# Editing a minibinder against EpsE

The target was EpsE from Streptococcaceae.

Target sequence: MSSKKDQGPMFYKQKRYGKNGKIFYILKFRTMILNAEQYLELHPEVKAAYHANGNKLESDPRVTKIGSFIRQHSIDELPQFINVLKGDMALVGPRPILLFEGKEYGERLPYLLICKPGITGYWTTHGRSKVLFPQRADLELYYLQYHSTKNDMKLLVLTIAQSINGSNAY

Starting binder sequence: QEKTVTLDLGGKKYKMSEKIFNKIYKDQSEVIEEGLEDGIISPEQKAIAYALFYIQLIADFKEESKKLENQ

Predicted complex (target, then binder):
């Protein structure tokens, strides 16, 4: 019995703002050990590195071997197609934000939420880690003024052309 | 009464106005085909783009059908 190993749920859920402020649970494959938060509390040196690196770890000991492969290839986000089919998301739209990130939009938050959040979008294809808050908010709101079925598909084609690799999975 | 297109998924039927369907399909297919023609995507990536477009189209049918039911 080497293994109290990973017997937890295959899916991971997280609250996000959806269209018109309706909160939904975004779906991802789980990539970390159970009690990943408690792991940080039990390993202060890892927790310190985590916070020093902007609340991220490049070589995260909480991530399983299978989880590392999944994150490197962005496979953990594939369950979000279920969110699209359920109507929580679209393929193209503003990147779904965490509830605490709503403060970055302030009184402009209702304008962001007029449209469904997307798996990909303008920030995802043109900004990502190079455009952080507060400028990220302006970028997302700018595109919403010009979005259309055709322009959204152009972003989807661009997403496909920009081969998905491990650099987005962090 | 507006002309509609019906999507049948395992016996469950979803409706969309023909005008909306034709515009969505035309706009999306034109962009995908231009992407291939312009060398932005490969033939294999074109197949992926259509697969993703069909996923979005299913979601659009569900939403538009709900709007028609609520009229």
């Amino acid at each position: 019995m080497s293994s109290k190993k990973d017997q937890g749920p295959m899916f991971y859920k997280q609250k996000r703002y959806g269209k018109n402020g309706k909160i939904f649970y975004i779906l991802k494959f789980r990539t970390m050990i159970l009690n990943a938060e408690q792991y940080l509390e039990l390993h202060p040196e890892v927790k310190a590195a985590y916070h020093a690196n902007g609340n991220k770890l490049e070589s995260d000991p909480r991530v399983t071997k299978i989880g590392s492969f999944i994150r490197q290839h962005s496979i953990d986000e594939l369950p979000q197609f279920i969110n699209v089919l359920k109507g929580d998301m679209a393929l193209v739209g503003p990147r779904p934000i965490l509830l605490f990130e709503g403060k970055e939009y302030g009184e402009r938050l209702p304008y962001l939420l007029i449209c469904k959040p997307g798996i990909t979008g303008y920030w995802t294809t043109h900004g990502r880690s190079k455009v952080l808050f507060p400028q990220r908010a302006d970028l997302e709101l700018y595109y919403l003024q010009y979005h259309s079925t055709k322009n959204d598909m152009k972003l989807l084609v661009l997403t496909i052309a920009q081969s998905i690799n491990g650099s987005n999975a962090y | 009464q507006e002309k509609t297109v019906t999507l049948d998924l395992g016996g469950k039927k979803y409706k969309m106005s023909e005008k909306i369907f034709n515009k969505i399909y035309k706009d999306q297919s034109e962009v995908i085909e231009e992407g291939l023609e312009d060398g932005i995507i490969s033939p294999e990536q074109k197949a992926i783009a259509y697969a993703l477009f069909y996923i979005q189209l299913i979601a659009d049918f569900k939403e538009e059908s709900k709007k028609l039911e609520n009229q």

All structures and binding outcomes here were predicted from models of the complex, not measured.

## Trial 1

The edit was I to A at position 41, in a binder loop where isoleucine lay against target V157 and A161. Versus the baseline, the starting design, the variant was predicted to bind far more weakly. It had no reliable pose, perhaps because a lone methyl group left this hydrophobic patch uncovered.

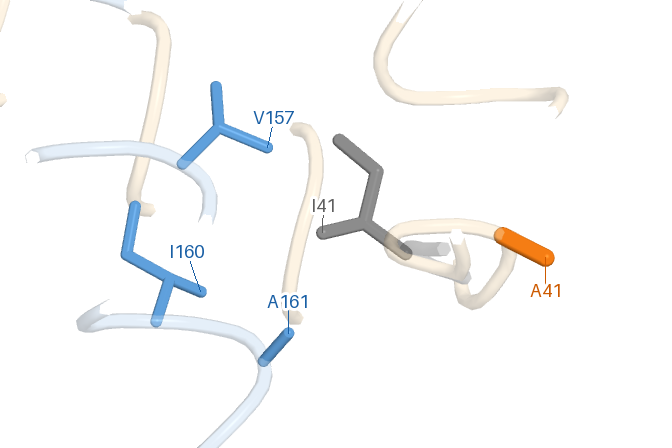
I41A overlaid on the earlier pose near target V157, I160 and A161, with the old side chain gray, the new one orange and target residues blue. Dashes in these pictures mark polar contacts in a single prediction; only those that persist from model to model count as bonds in the text.

## Trial 2

The edit was I to L at position 24, a site in the binder's first helix with no consistent target contact. Recognition was expected to continue essentially unaltered, and the baseline stayed. Leucine only grazed target T149, apparently too lightly to matter.

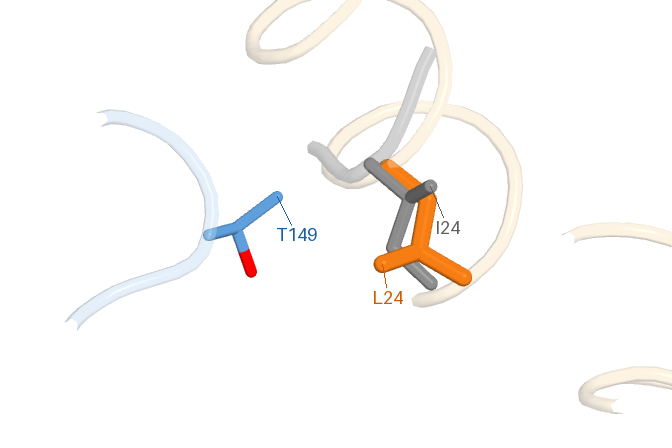
I24L near target T149.

## Trial 3

The edits were E to D at position 30, I to V at 48, A to V at 49 and Q to E at 56. E30 had formed a salt bridge with target K150. In the binder's second helix, I48 had leaned on target I160, A49 had brushed it, and Q56 had contacted target A90 and L91, hydrogen-bonding to the L91 backbone.

By the model's reckoning, the variant bound more weakly, and it was dropped. Those contacts survived, V49 packed against target V157 and I160, and binder E34 paired with target K154, so the contacts did not explain the decline. Placing E56's charge beside nonpolar residues may have been costly.

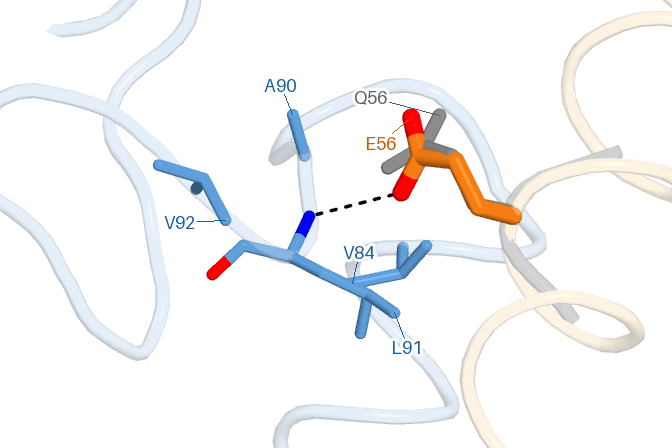
Q56E with target V84, A90, L91 and V92.

## Trial 4

The edits were Q to N at position 28, Q to K at 45, F to I at 53 and I to M at 55. Q28 and F53 had rested on target M153, and I55 on target F81 and L85. Q45 had contacted target I160 and hydrogen-bonded to its backbone.

The baseline was predicted to remain the better binder by far. The variant found no dependable pose. Losing the aromatic ring or the glutamine hydrogen bond might have contributed, but neither was isolated.

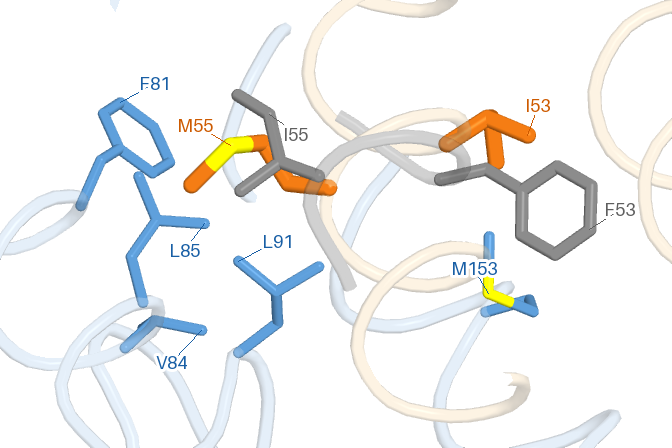
I55M and F53I with target F81, V84, L85, L91 and M153.

## Trial 5

The edits were Q to M at position 28, I to V at 41, I to L at 58 and A to S at 59. The old residues had touched, respectively, target M153, V157 with A161, L85, and V84.

Modelling suggested much poorer binding, and the edits were discarded. M28 contacted target T149 and M153, L58 kept L85, and S59 added a hydrogen bond to the V84 backbone, while V41 only skimmed its partners. A hydroxyl may have suited the nonpolar site at 59 poorly, though no single cause was established.

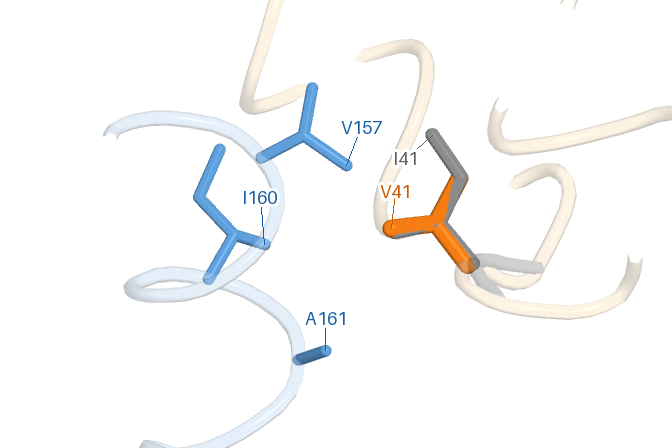
I41V with target V157, I160 and A161.

## Trial 6

The edit was I to V at position 24, where isoleucine had made no lasting target contact. Predicted affinity roughly matched the baseline, which was retained. Valine also stayed clear of the target, and binder I41 lost its contact with target A161 at no evident cost. Position 24 seemed tolerant of similar aliphatic residues.

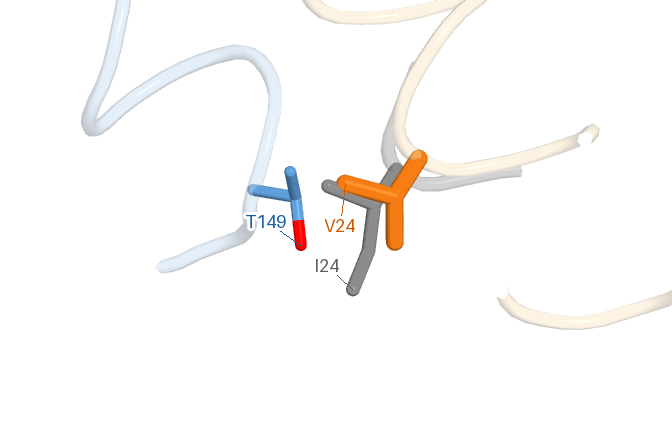
I24V near target T149.

## Trial 7

The edits were Q to K at position 28, V to Y at 31, I to W at 40 and Q to F at 45. Q28 had touched target M153, and V31 had nestled among target K150, M153 and K154. Loop residue I40 had grazed target V157 and A161, and Q45 had bonded to the target's I160 backbone.

Versus the baseline, this was probably a far weaker binder. No convincing pose emerged. The added aromatic rings may have crowded the interface, and phenylalanine could not supply Q45's side-chain hydrogen bond.

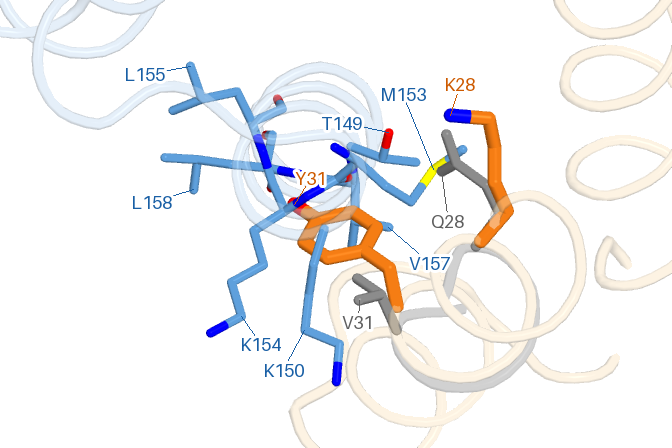
V31Y and Q28K overlaid on the earlier pose near target T149, K150, M153, K154 and V157.

## Trial 8

The edits were D to E at position 27, Q to L at 45, L to V at 52 and Q to L at 56. D27 had lain against target K150, and L52 against target F81, L156 and I160. The glutamines had hydrogen-bonded to the target backbone at I160 and L91.

Recognition was expected to deteriorate sharply, so the baseline stood. The model could not place the variant with confidence. Removing both side-chain amides while shortening a central hydrophobic residue plausibly cost polar anchoring and packing together.

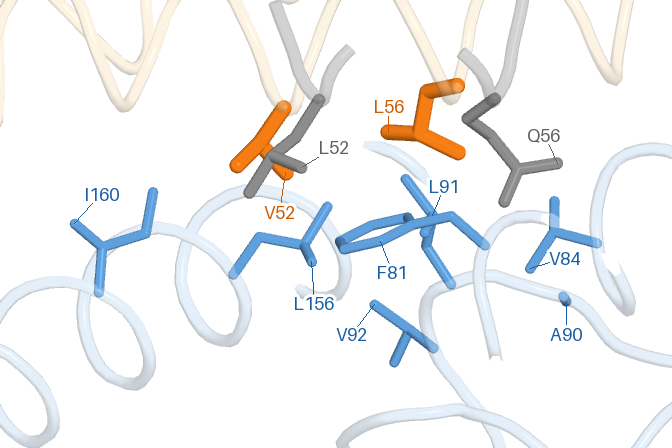
L52V and Q56L with target F81, A90, L91, L156 and I160.

## Trial 9

The edits were E to G at position 30, I to L at 48, I to W at 58 and E to K at 63. The glutamates had formed salt bridges with target K150 and K116, respectively. I48 had touched target I160, and I58 target L85.

The model judged the variant weaker than the baseline, and it was set aside. L48 and W58 kept their partners, but both salt bridges vanished, as did hydrogen bonds from binder Q56 and K62 to the target backbone. Gains elsewhere, including a bond from binder Q28 to the target's T149 backbone, apparently did not compensate.

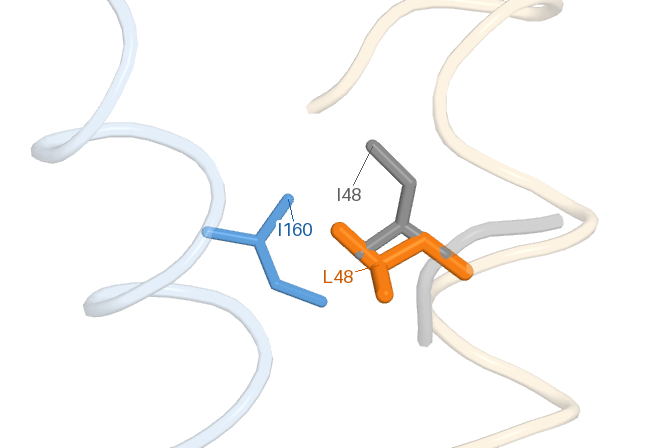
I48L with target I160.

## Trial 10

The edit was E to Y at position 63, where glutamate had paired with target K116. The baseline was predicted to remain the better binder and was kept. Tyrosine merely brushed target K19, and binder I41 again lost target A161. The missing salt bridge was the likelier cause, consistent with the decline when lysine occupied position 63.

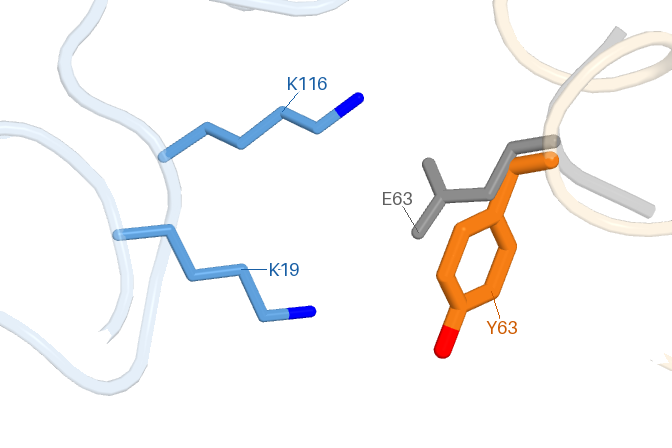
E63Y with target K19 and K116.

## Trial 11

The edits were S to R at position 17, I to L at 24, I to V at 41 and A to L at 49. S17, in a binder strand, and I24 had lacked stable target contacts. I41 had covered target V157 and A161, while A49 had just reached target I160.

The calculation suggested better binding, and this variant became the baseline. L49 packed against target L156, V157 and I160. R17 made no steady contact, L24 grazed target T149, and V41 only skimmed V157 and A161. Leucine filling out the hydrophobic patch was the likeliest benefit, perhaps offsetting the smaller residue at 41, but it was not tested alone.

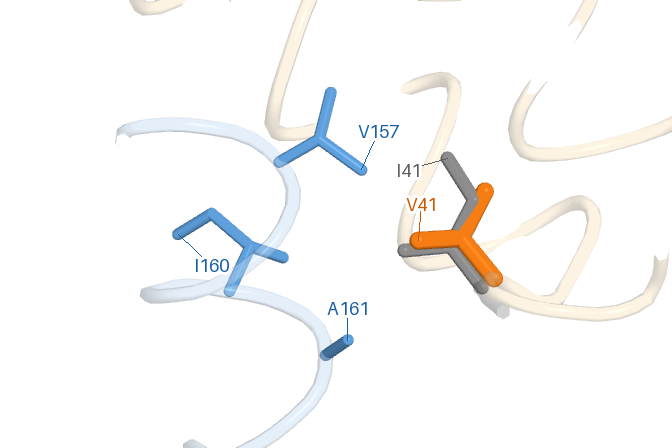
I41V with target V157, I160 and A161.

## Trial 12

The edit was D to R at position 27, where aspartate had rested against target K150. Computed affinity fell steeply relative to the new baseline, and the edit was rejected. R27 lay against target T149 instead. Binder E30 lost its salt bridge to K150, and Q28 lost target T149 and M153, although binder V31, V41 and I48 gained contacts. A long, positive side chain near K150 probably unsettled this region.

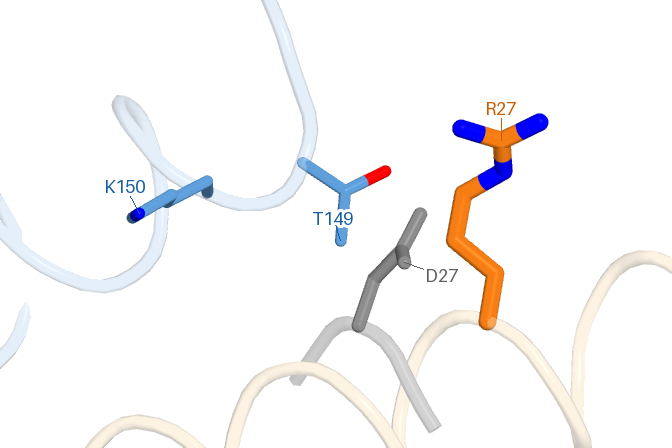
D27R with target T149 and K150.

## Trial 13

The edit was Q to N at position 28, where the baseline's glutamine had touched target T149 and M153. Versus the baseline, the variant was probably the stronger binder, and it was carried forward. Asparagine kept only M153. The shorter amide may have fitted more comfortably, though the contacts did not explain the gain. This edit had also appeared in trial 4, suggesting that its companions or the earlier background caused that loss.

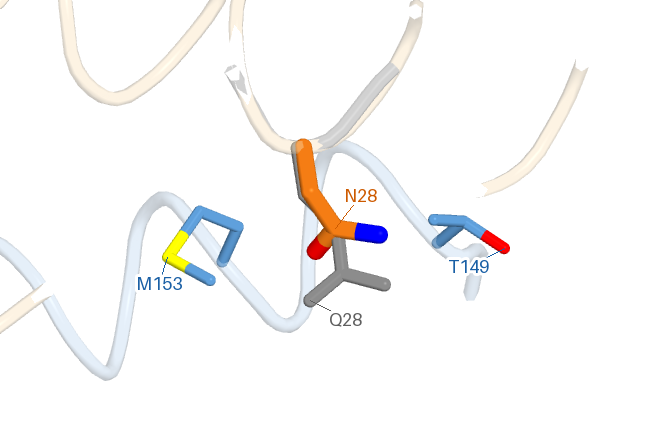
Q28N with target T149 and M153.

## Trial 14

The edits were L to K at position 24, N to R at 28, I to L at 55 and K to S at 62. L24 had grazed target T149, and N28 had contacted target M153. I55 had sat on target F81 and L85, with K62 just reaching L85.

Recognition was expected to worsen, and the baseline held. K24 still grazed T149, R28 touched T149 and M153, L55 added target V84, and S62 had no steady contact. Extra positive charge near target K150 might have outweighed the added packing.

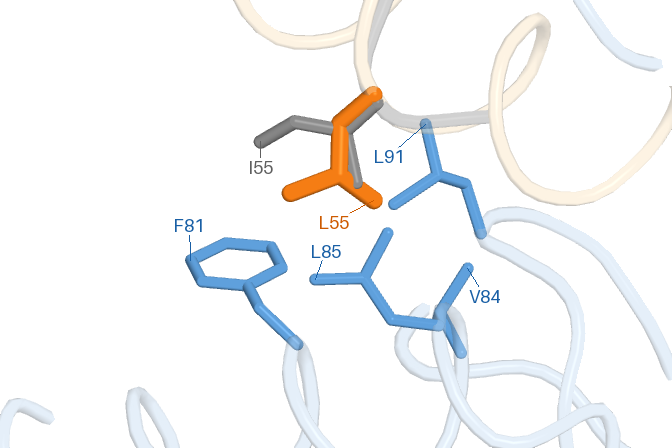
I55L with target F81, V84, L85 and L91.

## Trial 15

The edit was G to A at position 35, in the first helix, where glycine had no persistent target contact. By the model's reckoning, the variant bound about as well as the baseline, and it was not adopted. The new methyl group met target V157, apparently too small an addition to matter.

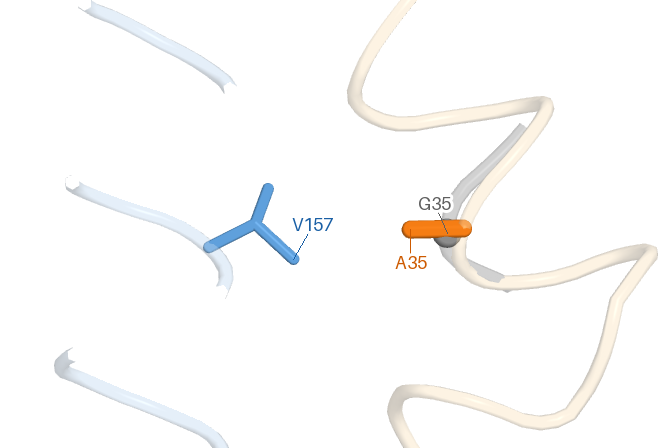
G35A with target V157.

## The best design

The design from trial 13 was best overall, with a confidently modelled interface and far better predicted binding than the start. It carried S to R at position 17, I to L at 24, Q to N at 28, I to V at 41 and A to L at 49.

Final binder sequence: QEKTVTLDLGGKKYKMREKIFNKLYKDNSEVIEEGLEDGIVSPEQKAILYALFYIQLIADFKEESKKLENQ

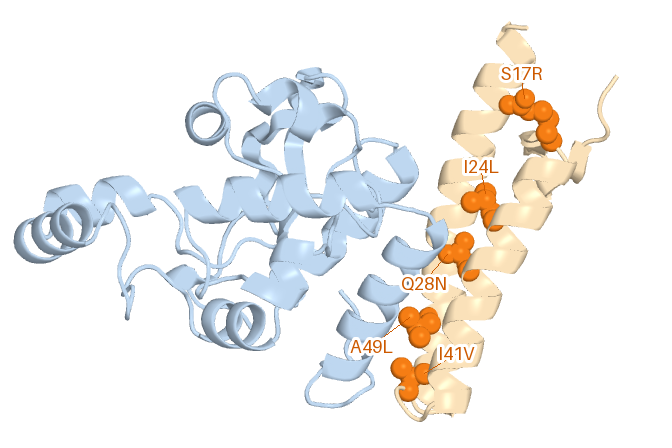
The final complex, with the target pale blue, the binder pale orange and side chains differing from the start as orange spheres.

## What the target wants

The predictions favored aliphatic side chains over the target's hydrophobic helices. Binder L49 and L52 covered target L156, V157, I160 and F81, while binder I55, I58 and A59 covered F81, V84 and L85. Binder V31, I32 and N28 met target M153, with asparagine preferred to glutamine at 28.

Polar contacts framed this surface. The predictions favored acidic residues at binder positions 27 and 30 beside target K150, and at 63 opposite K116. They also supported keeping Q45 and Q56 for their backbone hydrogen bonds, although neither was edited alone.

The changes to avoid were arginine at 27, loss of the glutamate at 63 and, at least in the starting design, alanine at 41. Added contacts alone did not guarantee better predicted binding.